Substitutions in a Minibinder Against a Transglutaminase-like Protein

The target is a transglutaminase-like superfamily protein from Corynebacterium.

Target sequence: MHLDAEFLSPTTFIDADHPDIIALAAALAGDTPAETVRNIFVFVRDRITHPADTGGTHVAVSASDALRTREGLSYAQAHLLVALYRAAGIPAALRYQQVQAASGALVLRGVATVWAPGLSGTGGFLLVDPRYPENHPRHSGNFWQTRALQPPFERNLPMIHTDVAPAVAGILTRATDAQSLLRAGVPGTL

Starting binder sequence: MRRSREDARAAREFLREYGLPQIKTEDELIAFVREILEEVGPNPRKVREAIRRRIPDEYLRLFFGR

Computed backbone of the complex, before any changes:
């Protein structure tokens, strides 16, 4: 795989150069890249709450905002993961999943992908989703395992995004209430 | 440079003797690590070494689950 510098670069909402992001990534760094990947994942999974679980209304957009508030929807949790990985010198990017709401509408979830050849089994990028704890029914025993997606409508979208998709950024920055956003969903088409 | 090393040693002794009484939250720990980064720069090896000298691994496990 050819990895562009963009996989290591800060962007507006993946603010890997924010002082708190740099400091946290340094504190989480392990003795090996694989240990660092795990430490960062576990921090986001365990320390960043989701508004669906808490009733929180804040809509975090940037990685540093999600860190400061300790809260984020799937998008901001993925932004924080990617920012921390990049600050630790590990290539990372965003991916999106199309999932089906109870209404039948196709909506997006945000997840991250991280360069972790020692962990991925195929020697490449690992898809990481911090939303669900180890004891969740869909967890396969690997700490990074994503939600099981139900064909034919639920799928990982194929594009790897080095920055937040413009449509997602627009919706997140305009939103004023995470509960309203959860009910409406982010449209599942990019 | 030599004065910076002496200051670092004094900080380690203070933390070891009194623990981290002023660091009660993750935000305070992050701020402390930011001070280390300002002192030693962004080199990952130097930063890890400085963190290990000043913050016991036991303490990091309490905050970050390492």
């Amino acid at each position: 795989m050819h990895l562009d510098a963009e996989f290591l670069s800060p962007t507006t909402f993946i603010d890997a150069d924010h002082p708190d992001i740099i400091a946290l990534a340094a504190a989480l760094a392990g003795d090996t890249p694989a240990e660092t990947v795990r430490n960062i994942f576990v921090f986001v999974r365990d320390r960043i709450t989701h508004p669906a679980d808490t009733g929180g209304t804040h809509v975090a957009v940037s990685a540093s905002d999600a860190l400061r508030t300790r809260e984020g929807l799937s998008y901001a949790q993925a932004h924080l993961l990617v920012a921390l990985y990049r600050a630790a010198g590990i290539p990372a990017a965003l991916r999106y999943q199309q999932v089906q709401a109870a209404s039948g509408a196709l909506v997006l979830r945000g997840v991250a992908t991280v360069w972790a050849p020692g962990l991925s089994g195929t020697g490449g990028f690992l898809l990481v989703d911090p939303r669900y704890p180890e004891n969740h029914p869909r967890h396969s025993g690997n700490f990074w395992q994503t939600r099981a997606l139900q064909p034919p409508f639920e799928r990982n979208l194929p594009m790897i995004h080095t920055d937040v998709a413009p449509a997602v950024a627009g919706i997140l920055t305009r939103a004023t209430d995470a509960q309203s956003l959860l009910r409406a969903g982010v449209p599942g088409t990019l | 440079m030599r004065r910076s090393r002496e200051d670092a040693r004094a900080a380690r002794e203070f933390l070891r003797e009194y623990g981290l009484p002023q660091i009660k939250t993750e935000d305070e720990l992050i701020a402390f690590v930011r001070e280390i980064l300002e002192e030693v720069g962004p080199n990952p090896r130097k930063v890890r070494e400085a963190i290990r000298r000043r913050i016991p691994d036991e303490y990091l496990r309490l905050f970050f689950g390492r």

All structures and binding outcomes here are computational predictions, and none has been measured.

Design 1. Glu26→Val and Ile30→Thr are made together in the binder's second helix, and predicted binding worsens. Neither the starting binder nor this variant can be placed reliably on the target, so contacts cannot explain the difference. The starting sequence remains the parent, the best design so far, from which each new design is made and against which it is judged.

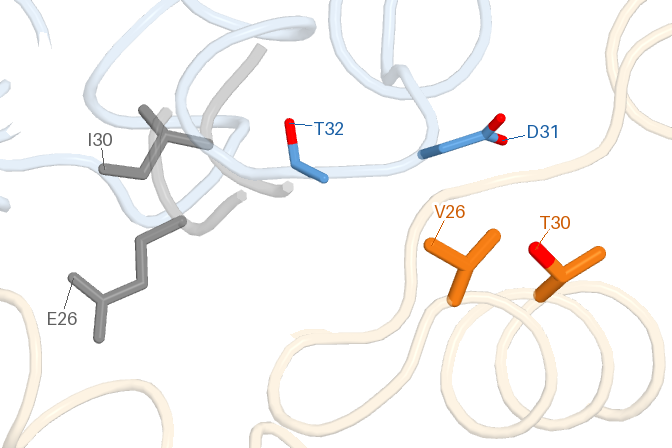
Glu26→Val and Ile30→Thr near target Asp31 and Thr32, with the old binder laid onto the new pose, old side chains in gray, new ones in orange and target residues in blue. These views use one predicted model apiece and draw its polar contacts as dashes; the description keeps to bonds found in a majority of the models.

Design 2. The Phe64→Leu substitution, in the fourth helix, seems to help predicted binding greatly. The binder now adopts a well-defined position, with Leu64 resting against target Leu24, Ala27, Leu28 and Phe43. A branched aliphatic side chain probably fits this hydrophobic patch better than a larger, rigid ring. This design becomes the parent.

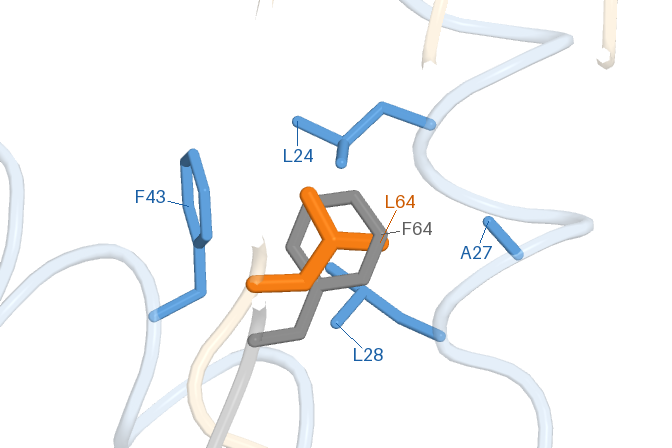
Phe64→Leu with target Leu24, Ala27, Leu28 and Phe43.

Design 3. For Arg66→Leu, at the binder's C-terminus, the model estimates stronger binding. Arginine hydrogen-bonds to the backbone of target Ala27 and lies against Leu28 and Asn39. Leucine gives up the hydrogen bond, keeps the other two contacts and adds target Val42, plausibly extending the hydrophobic patch. Elsewhere, binder Glu26 gains contact with target Phe43, while binder Arg34 and Leu64 part from target Ala23 and Leu24, respectively. Leu66 is carried forward.

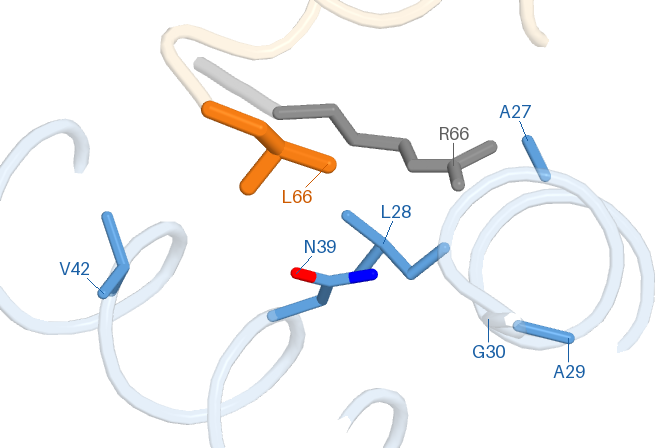
Arg66→Leu with target Ala27, Leu28, Asn39 and Val42.

Design 4. Predicted affinity after Pro56→Val stands far below that of the parent. Pro56, in the loop before the fourth helix, has no lasting contact with the target, yet the variant loses its reliable placement. Proline restricts the backbone and may help position the following helix. The parent keeps Pro56.

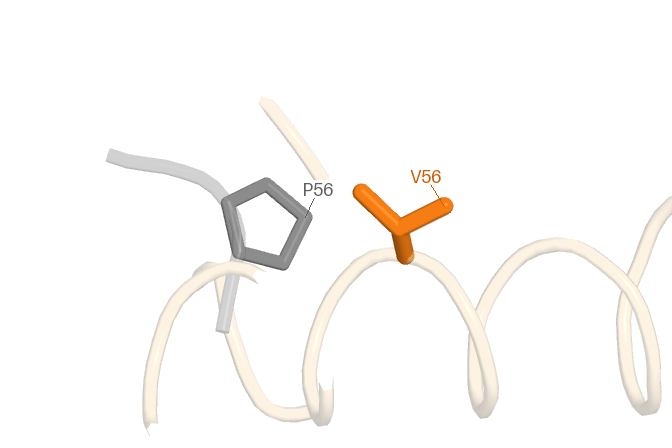
Pro56→Val, with the variant laid onto the parent's pose and no target residue near enough to draw.

Design 5. With Leu60→Ala in the binder's fourth helix, computed affinity decreases sharply. Leu60 rests on target Ala27 in the parent, whereas the variant has no dependable binding position. Alanine is probably too short to reach the target's small methyl side chain, and it may also support the binder's fold less well. Leu60 stays.

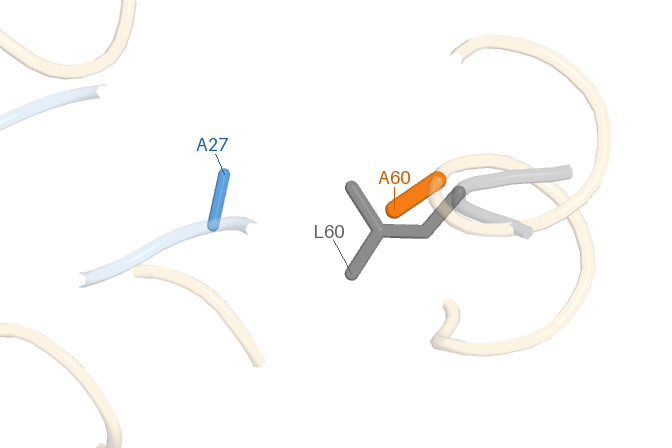
Leu60→Ala with target Ala27.

Design 6. The substitution here is Leu37→Phe, in the second helix, and modelled binding worsens. Leucine contacts target Ile22 and Ala23; phenylalanine keeps Ile22 but exchanges Ala23 for Ala26. Both side chains are hydrophobic, which suggests that the ring's bulk or shape suits this face of the target helix less well. The parent is unchanged.

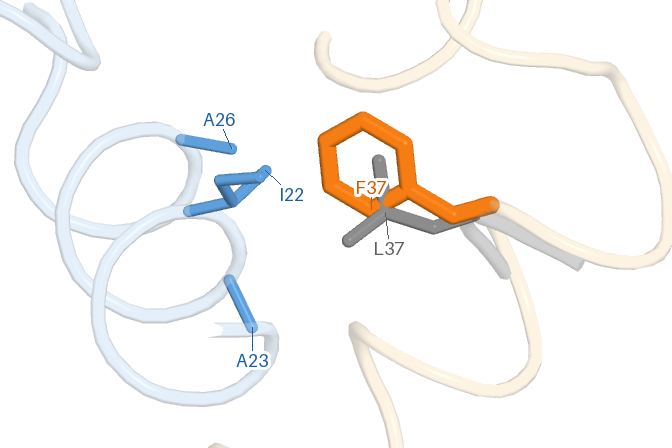
Leu37→Phe with target Ile22, Ala23 and Ala26.

Design 7. Combining Leu37→Phe with Leu64→Ser seems to hurt predicted binding severely. In the parent, Leu37 meets target Ile22 and Ala23, and Leu64 meets target Ala27, Leu28 and Phe43. The variant cannot be positioned with confidence. Since Leu37→Phe alone costs less, serine probably adds to the loss, being small and polar at a hydrophobic site. Neither substitution is kept.

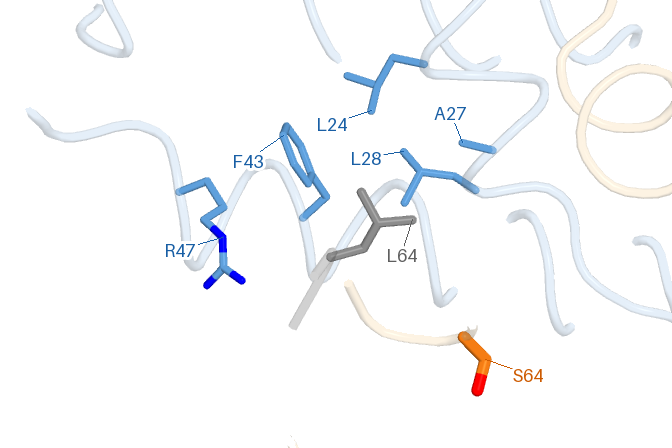
Leu64→Ser, with the variant laid onto the parent's pose, beside target Leu24, Ala27, Leu28, Phe43 and Arg47.

Design 8. For Leu64→Met, the model estimates greatly diminished binding. Methionine still touches target Leu28 and Phe43 but reaches Leu24 in place of Ala27, and binder Glu26 no longer lies against target Arg47. Hydrophobicity alone appears insufficient here, and leucine's compact branched shape may be what matters. The parent retains Leu64.

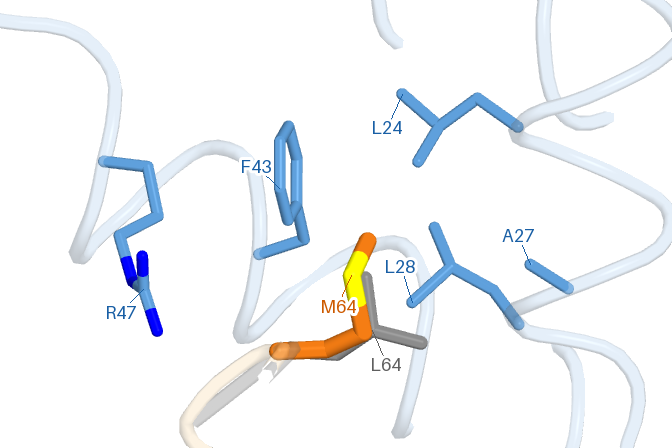
Leu64→Met with target Leu24, Ala27, Leu28, Phe43 and Arg47.

Design 9. Expected affinity after Arg61→Gly, in the fourth helix, stands far below the parent's. Arg61 forms a salt bridge with target Glu35, and the variant finds no reliable position. Glycine removes the charge and also tends to destabilize helices, so either effect could be responsible. Arg61 is kept.

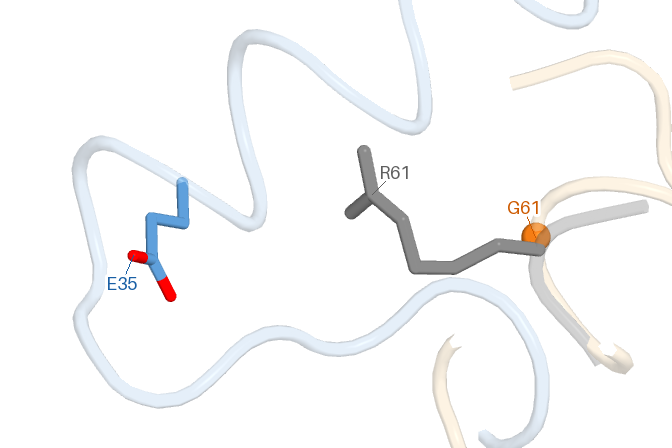
Arg61→Gly with target Glu35.

Design 10. With Asp27→Thr in the binder's second helix, predicted affinity decreases. Aspartate forms a salt bridge with target Arg70, whereas neutral threonine makes no persistent contact with the target. The missing charge pair is the likely cause, and Asp27 stays.

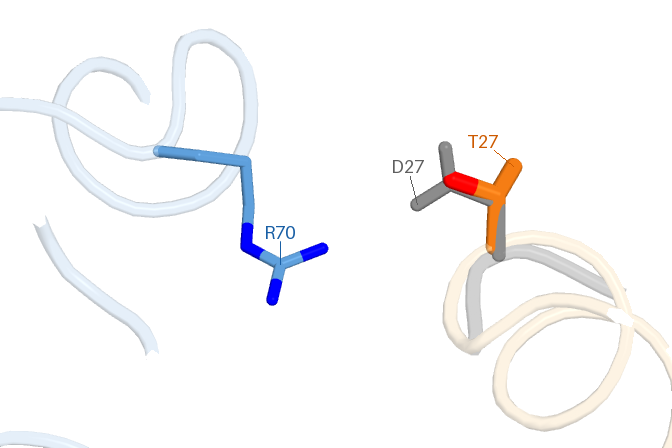
Asp27→Thr with target Arg70.

Design 11. Glu17→Pro, in the first helix, is paired with Leu64→Met, and computed binding worsens greatly. Neither residue at position 17 engages the target steadily. Met64 again trades target Ala27 for Leu24, this time adding a backbone hydrogen bond to Arg47. Binder Arg2 and Arg34 gain contacts with target Asp46 and Ala23, respectively, while binder Glu26 loses target Phe43. Proline can disrupt a helix, but Leu64→Met alone already gives a large predicted loss, so proline's share is unknown. Both are discarded.

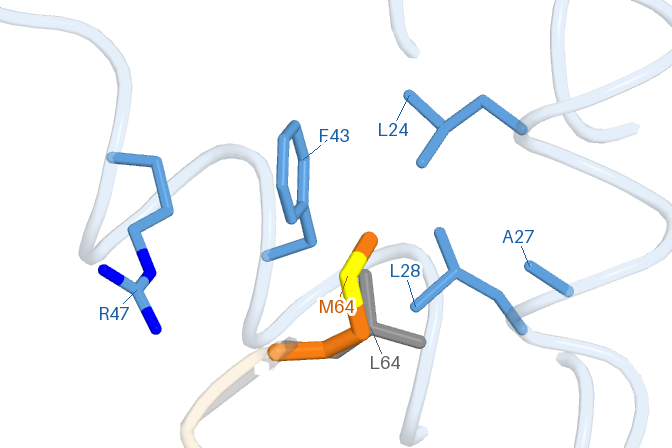
Leu64→Met in the paired design, with target Leu24, Ala27, Leu28, Phe43 and Arg47.

Design 12. The Glu26→Gln substitution, in the second helix, seems to hurt modelled binding badly. Glutamate lies against target Phe43 and Arg47 and forms salt bridges with Arg47 and Arg70. Glutamine keeps the Phe43 contact and hydrogen-bonds to Arg70, but both salt bridges disappear. Binder Leu62 gains a backbone hydrogen bond to target Arg47, and binder Arg48 loses its bond to the backbone of target Gly30. Because the two side chains are nearly the same size, charge is probably decisive. The parent keeps Glu26.

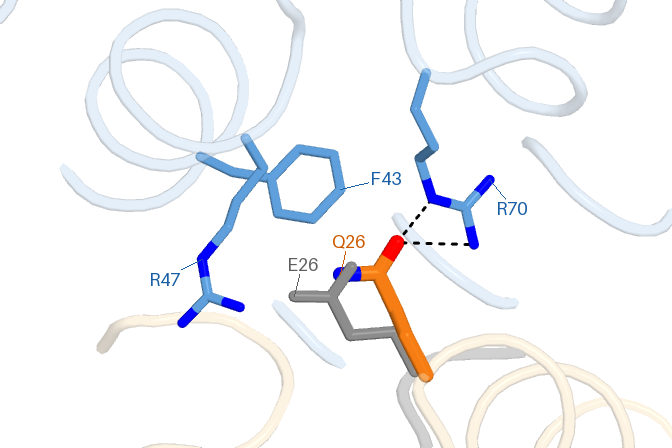
Glu26→Gln with target Phe43, Arg47 and Arg70.

Design 13. For Glu28→Asp together with Leu66→Arg, the model estimates essentially unchanged binding. Position 28, in the second helix, has no steady target partner in either form. Arg66 loses target Val42 but hydrogen-bonds to the backbone of Ala27 and Ala29. Binder Arg34 and Leu64 regain target Ala23 and Leu24, while binder Glu26 loses its packing against target Phe43 and Arg47. Reversing design 3 might be expected to cost something; the hydrogen bonds or Asp28 may compensate, but their effects cannot be separated. The parent is retained.

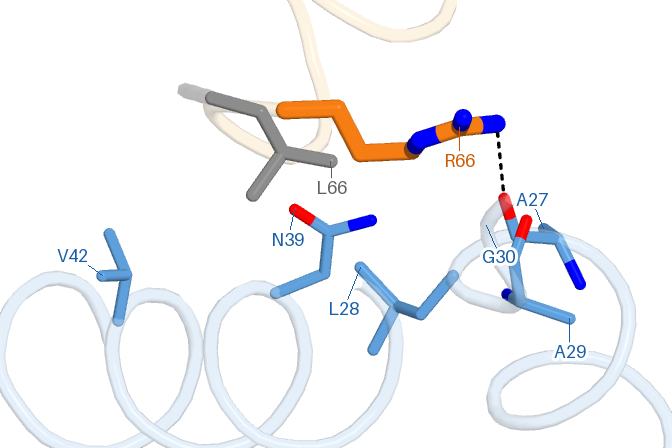
Leu66→Arg with target Ala27, Leu28, Ala29, Asn39 and Val42.

Design 14. Predicted affinity after Leu37→Met and Pro44→Val stands above that of the parent. Met37 keeps leucine's contacts with target Ile22 and Ala23 and adds Pro19, perhaps because a flexible chain follows this surface better than the ring in design 6. In the third helix, Val44 meets target Ala25 and Ala26, where proline has no lasting contact. Binder Ile51 also gains target Ala27. Broader hydrophobic coverage is a plausible explanation, although neither substitution can be credited alone. Both are carried forward.

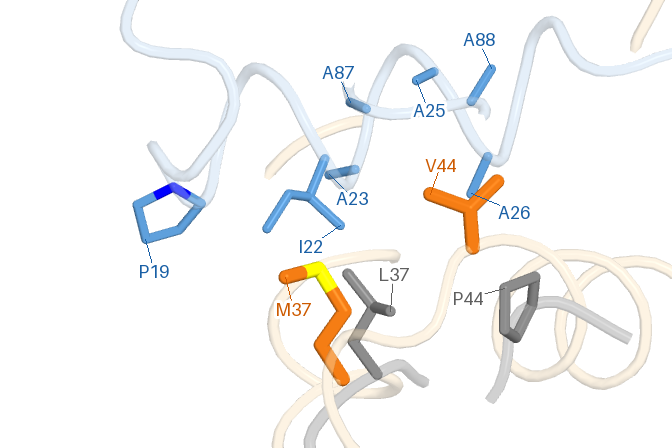
Leu37→Met and Pro44→Val with target Pro19, Ile22, Ala23, Ala25 and Ala26.

Design 15. With Leu60→Ile on the binder, computed affinity roughly matches the new parent's. Leucine rests against target Ala27, while isoleucine only grazes it. Taken with the alanine in design 5, this suggests that hydrophobic bulk matters more here than close contact with Ala27. Leu60 remains.

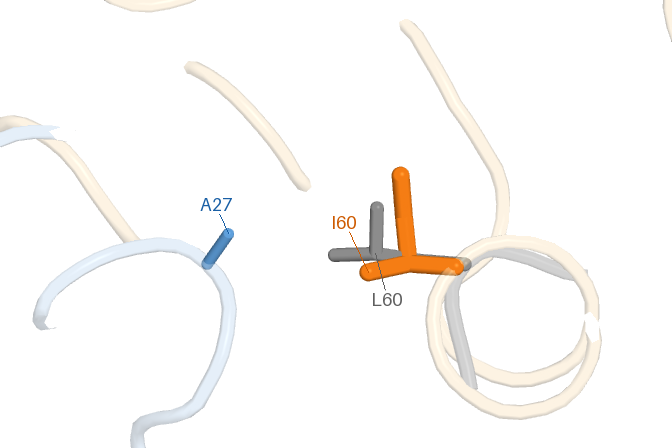
Leu60→Ile with target Ala27.

Design 16. Glu28→Asp and Asp57→Glu are made in the second and fourth helices, and predicted binding holds. Both preserve charge, and neither position contacts the target steadily before or after. Binder Arg34 loses its packing against target Asp20 at no evident cost. Neither substitution is adopted.

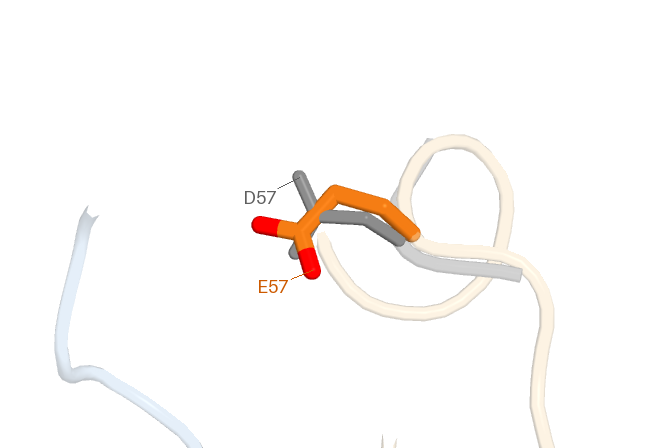
Asp57→Glu, with no target residue near enough to draw.

The best design overall is design 14, which carries Leu37→Met, Pro44→Val, Phe64→Leu and Arg66→Leu. It is predicted to bind far better than the starting binder, and its interface is modelled with confidence.

Final binder sequence: MRRSREDARAAREFLREYGLPQIKTEDELIAFVREIMEEVGPNVRKVREAIRRRIPDEYLRLFLGL

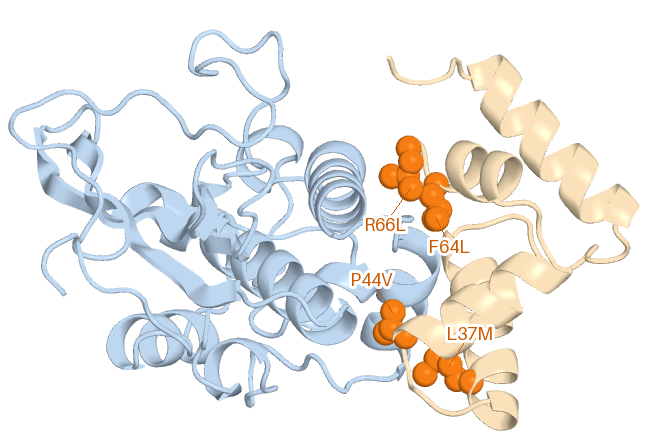
The whole final complex, with the target in pale blue, the binder in pale orange and side chains that differ from the start as orange spheres.

The predictions favor a binder that covers the target helix from Pro19 to Leu28, together with nearby Val42 and Phe43, with nonaromatic hydrophobic side chains. Binder position 64 is especially selective, preferring leucine to phenylalanine, methionine and, apparently, serine. Position 60 accepts leucine or isoleucine, and Met37 and Val44 are favored as a pair. Leucine suits position 66, although arginine does about as well when accompanied by Asp28.

Around this hydrophobic center, the predictions favor complementary charges: binder Glu26 against target Arg47 and Arg70, and binder Asp27 against Arg70. Binder arginines also pair with target aspartates in the final model (Arg2 with Asp46, Arg34 with Asp20, and Arg48 and Arg52 with Asp31), though no substitution tests them. The changes to avoid, by these predictions, are neutralizing binder position 26 or 27, placing phenylalanine at 37, shrinking Leu60 to alanine, and replacing Pro56 with valine or Arg61 with glycine.